Mutating a minibinder against Aciduliprofundum dihydrolipoamide acyltransferase

The target is dihydrolipoamide acyltransferase from Aciduliprofundum, or possibly one domain of it.

Target sequence: MEIPENVEYEYEVEVKEELTAKQIGLNVLVFSTPCLVQAMEIAALRCVEPYLPNTHTTVGTGICIKHLKATPLGDKVKVKARLIKADVPKLEFEVEAWDYKGKVGEGKHYRYIVEKKRFEDKIREMMK

Starting binder: GPDSLVVDFTVPFIGWDGEPRESKVRVRYRPRPDTTELEITLTGDMSPELARRIDEAIAALKAAAAQ

Nothing here is measured in a lab: the structures and the effect of each mutation are all computed predictions.

The first variant changes binder threonine 36 to isoleucine in the third strand, where the threonine only grazes target His67, Leu68 and Lys69. Predicted affinity is about the same, so the starting design remains the current lead. Isoleucine rests against those residues and Ala70 and forms a backbone hydrogen bond with Leu68. Losses nearby may offset this, including the salt bridge from binder Glu37 to target Lys66.

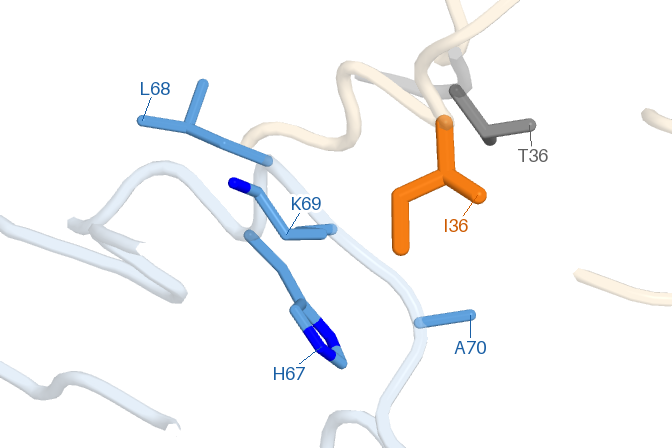
Threonine 36 to isoleucine, with the old side chain in gray, the new one in orange, and target His67, Leu68, Lys69 and Ala70 in blue. Throughout, dashed lines are the polar contacts of just the one model drawn; the text follows the consensus of the predictions, so the two can differ.

Next, the same lightly engaged threonine 36 goes to valine. This performs much like the current lead and is set aside. Valine contacts target Lys69 and Ala70, but binder Thr35 and Glu37 again lose their polar contacts, suggesting another even trade.

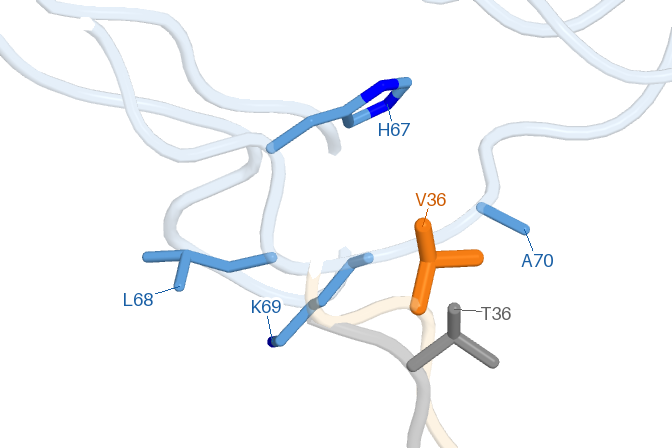
Threonine 36 to valine, beside target His67, Leu68, Lys69 and Ala70.

Glutamate 49 to alanine alters a residue in the binder's helix that has no lasting contact with the target. Predicted affinity hardly moves, and the mutation is not kept. Alanine makes no contact either, so this side chain probably matters little to the interface.

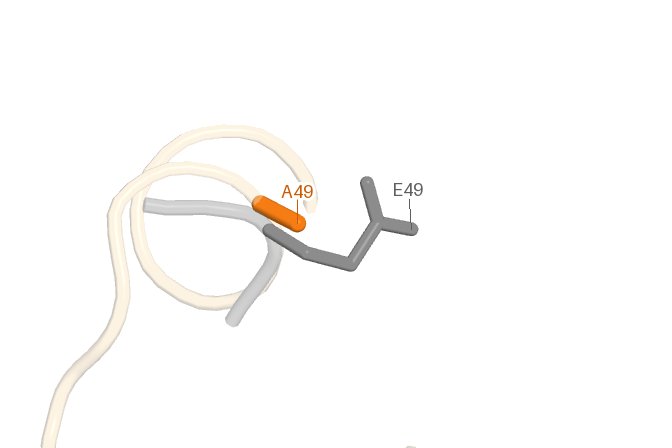
Glutamate 49 to alanine, with no target residue near enough to draw.

Glycine 18 to leucine adds a side chain in the binder's second strand, where glycine just brushes target Lys122. Predicted affinity increases, and this variant becomes the current lead. Leucine lies against target Arg118, Phe119 and Lys122. Elsewhere, binder Asp45 gains a hydrogen bond to the backbone of target Gly60, while binder Trp16, Asp17 and Pro20 give up contacts. Covering an aromatic ring and the greasy stems of arginine and lysine likely outweighs those losses.

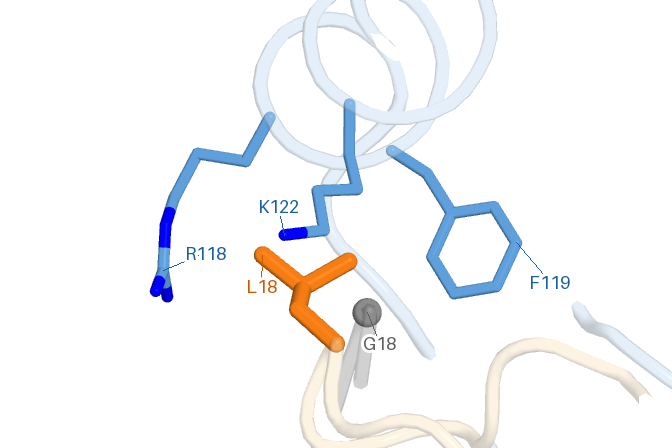
Glycine 18 to leucine, with target Arg118, Phe119 and Lys122.

Valine 27 to alanine trims a second-strand residue that does not steadily touch the target. The variant is a poorer predicted binder and is dropped. Alanine also stays clear of the target, but binder Met46 loses its backbone hydrogen bond to target Glu41. Direct contacts don't explain the result; valine may support the binder's own fold.

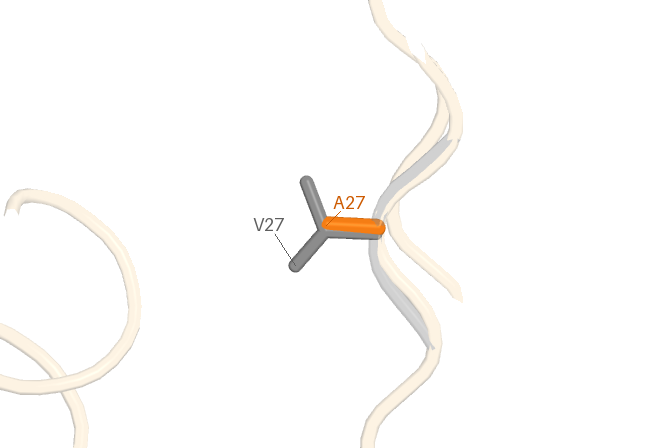
Valine 27 to alanine, with no target residue within drawing range.

Tryptophan 16 to lysine replaces a binder loop residue that leans on target Tyr112. It underperforms in silico, so tryptophan stays. Lysine still reaches Tyr112 and adds target Thr61, so the contacts alone give no clear reason. Perhaps a slender chain covers this surface less well than a broad, flat group.

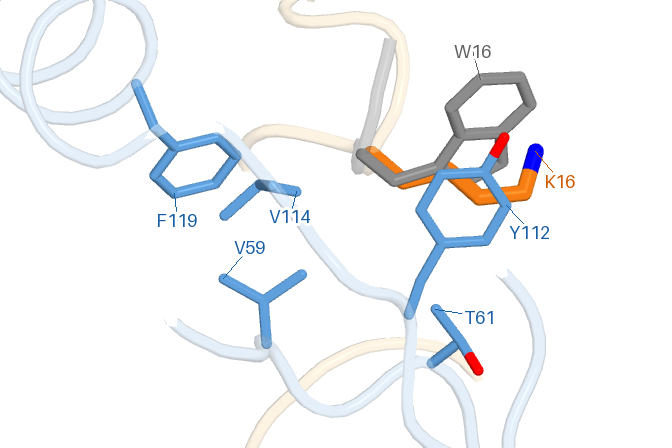
Tryptophan 16 to lysine, among target Val59, Thr61, Tyr112, Val114 and Phe119.

In the binder's third strand, leucine 38 goes to histidine at a position whose backbone pairs with target His67. Predicted affinity decreases, and the current lead stands. Histidine keeps that pairing and adds a hydrogen bond to target Thr33, which may not repay the cost of partly burying a polar ring.

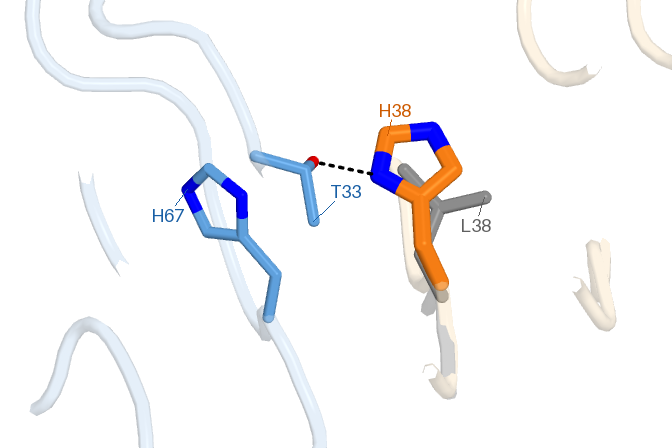
Leucine 38 to histidine, with target Thr33 and His67.

Aspartate 45 to proline changes a binder loop residue that hydrogen bonds to the backbone of target Gly60 and sits near the like-charged Glu41. The prediction is essentially unchanged, and aspartate is retained. Proline still touches Gly60, but the hydrogen bond goes, as does the one between binder Gly44 and target Gly62. Relief of charge repulsion may balance these losses.

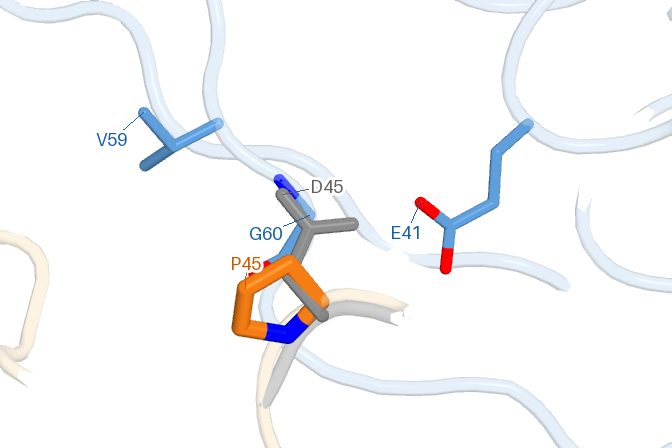
Aspartate 45 to proline, near target Glu41, Val59 and Gly60.

Glutamate 37 to tyrosine swaps out the third-strand residue that forms a salt bridge with target Lys66 and contacts Leu68. The variant ties with the current lead and is not adopted. Tyrosine lies against both residues, so nonpolar contact seems able to stand in for the charge pair.

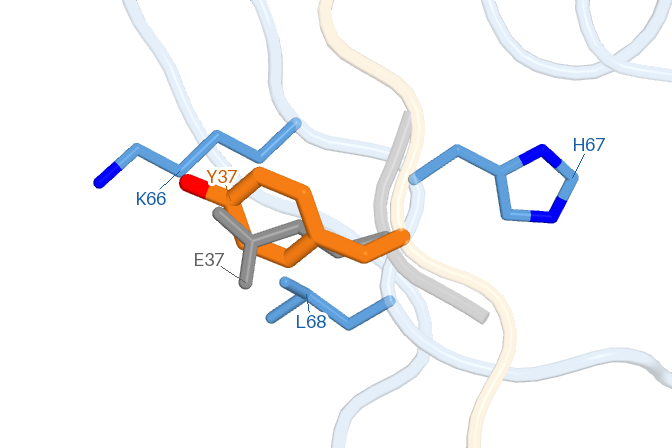
Glutamate 37 to tyrosine, beside target Lys66, His67 and Leu68.

Glutamate 39 to aspartate shortens another third-strand side chain that rests on target Lys66. Predicted affinity holds steady, and glutamate stays. Aspartate only skims target Ile65 and Lys66, suggesting that the original contact contributes little.

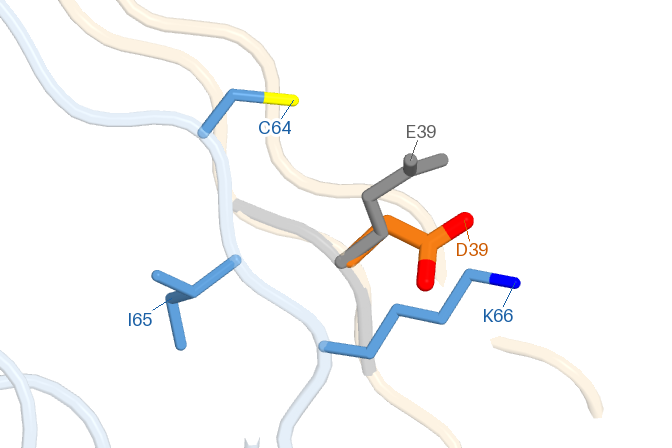
Glutamate 39 to aspartate, with target Cys64, Ile65 and Lys66.

Isoleucine 14 to arginine puts a charge in the binder's first strand, where isoleucine contacts target Lys122, Ile123 and Met126. This is neither a better nor a poorer predicted binder, so it is left behind. Arginine keeps only a faint contact with Met126. Binder Leu18, however, now reaches target Ile123, and binder Trp16 reaches target Val59 and Val114, which may compensate.

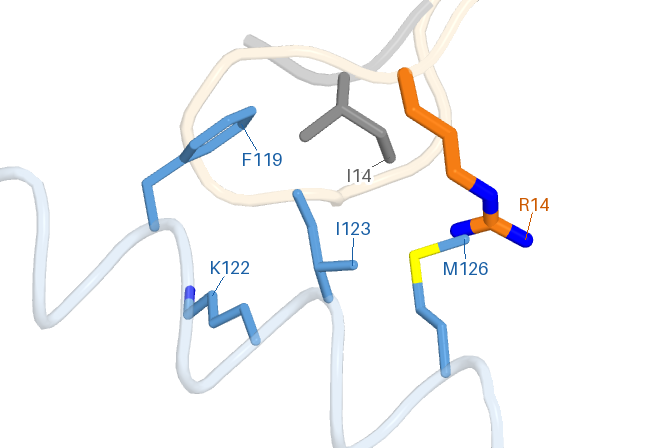
Isoleucine 14 to arginine, with target Phe119, Lys122, Ile123 and Met126.

Leucine 42 to aspartate changes the loop after the binder's third strand, where leucine meets target Ile63 through both side-chain contact and backbone hydrogen bonding. The variant outperforms in silico and becomes the current lead, with Leu18 carried along. Aspartate itself only grazes target Thr61, but the strand pairing slides by two residues. Target His67, Ile65 and Ile63 now pair with binder Thr36, Leu38 and Ile40, in place of positions 38, 40 and 42. Binder Trp16 also gains target Val59 and Val114, and binder Leu18 gains target Ile123. A plausible reading is that aspartate suits leucine's nonpolar site poorly and so favors another alignment that fits better overall.

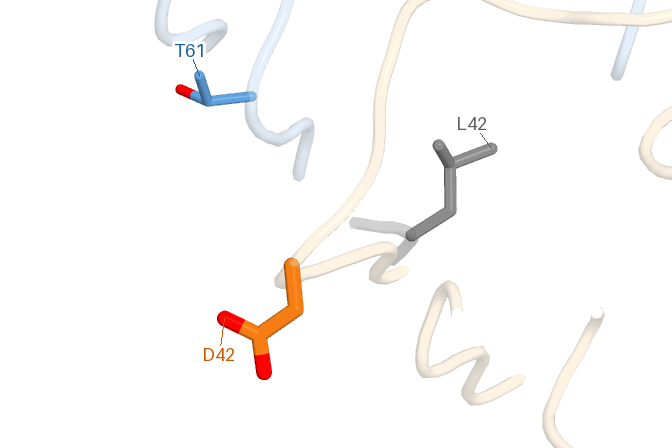
Leucine 42 to aspartate near target Thr61, with the old binder laid onto the new pose.

Leucine 38 to phenylalanine enlarges a binder residue that now sits against target Thr33 and Ile65 and pairs with the Ile65 backbone. Predicted affinity decreases, so leucine is kept. The ring preserves those contacts and adds target Val37, but binder Trp16 loses target Val59 and Val114, and binder Leu18 loses target Ile123. The extra bulk may shift the binder away from its better fit.

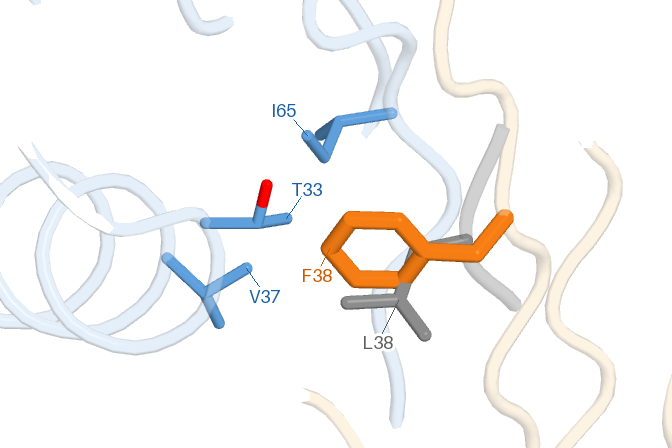
Leucine 38 to phenylalanine, with target Thr33, Val37 and Ile65.

Glycine 44 to threonine adds a side chain to a binder loop position in slight contact with target Glu41 and Gly60. No real change is predicted, and the current lead stays. Threonine touches the same residues just as lightly, so it appears to fit without contributing.

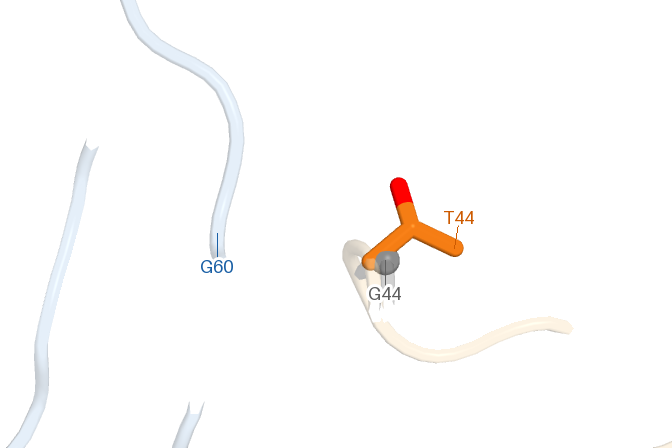
Glycine 44 to threonine, beside target Gly60.

Tryptophan 16 to arginine revisits the binder loop residue that now contacts target Val59, Val114, Arg118 and Phe119. Predicted affinity is about level, and the mutation is not taken up. Arginine holds on to the valines. Its flat end group may mimic tryptophan better than lysine can, though lysine was tested in the earlier pose, so the comparison is loose.

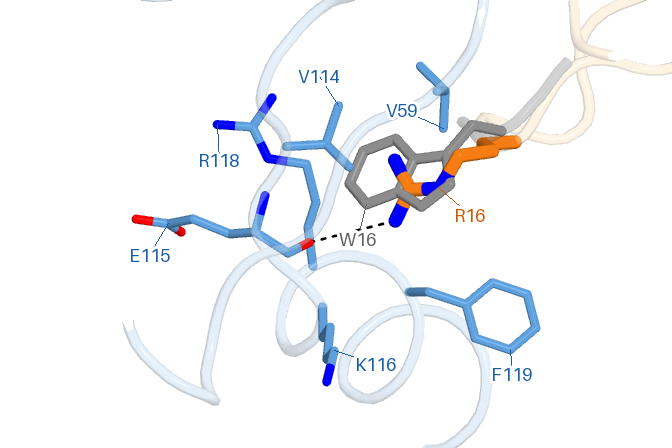
Tryptophan 16 to arginine, with target residues including Val59, Val114, Arg118 and Phe119.

Glycine 44 to proline returns to the binder loop position that brushes target Glu41 and Gly60. The result is a poorer predicted binder, which is discarded. Proline only grazes Glu41. Binder Asp42 and Thr43 gain contacts with target Thr61 and Gly62, but binder Trp16 and Leu18 lose theirs with target Val59, Val114 and Ile123. Since threonine is tolerated here, proline's backbone constraint is the likely cause.

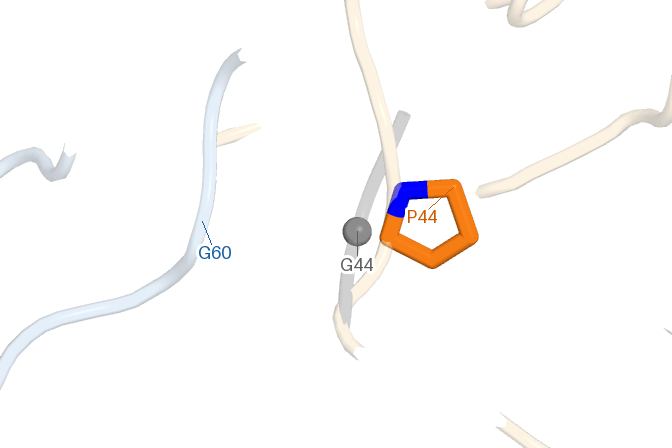
Glycine 44 to proline, beside target Gly60.

The best design overall carries glycine 18 to leucine and leucine 42 to aspartate. It is a far better predicted binder than the start, and its interface is modelled with confidence.

Final binder: GPDSLVVDFTVPFIGWDLEPRESKVRVRYRPRPDTTELEITDTGDMSPELARRIDEAIAALKAAAAQ

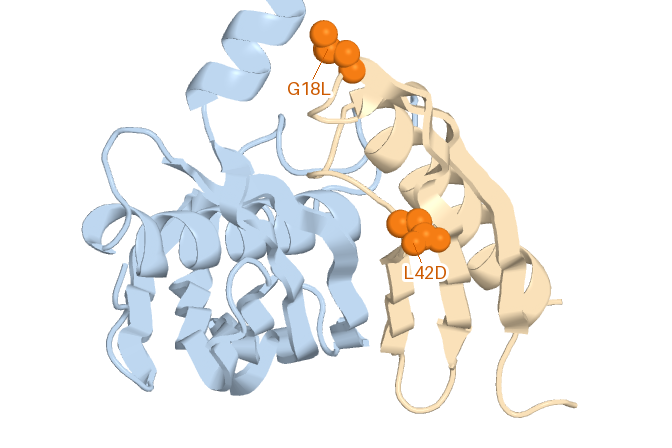
The whole final complex, with the target in pale blue, the binder in pale orange, and the changed side chains Leu18 and Asp42 as orange spheres.

Against this target, the predictions favor a binder strand that pairs along target Thr61 to His67, using the backbones of binder Thr36, Leu38 and Ile40 and of Thr43 in the following loop. Aspartate at binder position 42 appears to promote that alignment. They also favor leucine at binder position 18, against target Phe119, Lys122, Ile123 and Met126, and a large side chain with a flat group at position 16, over target Val59 and Val114. Binder Met46 and the helix residues Ala51, Ile54, Ile58 and Ala59 supply nonpolar cover around target Leu26, Thr33, Pro34 and Val37, although no variant tests them.

The predictions disfavor histidine or phenylalanine in place of binder Leu38, lysine at 16, proline at 44, and alanine at 27, even though that residue lies off the interface. The substitutions tried at binder positions 14, 36, 37, 39, 45 and 49 make little difference in the earlier pose. An added local contact is often not enough to raise predicted affinity, so check what each mutation does to the rest of the interface.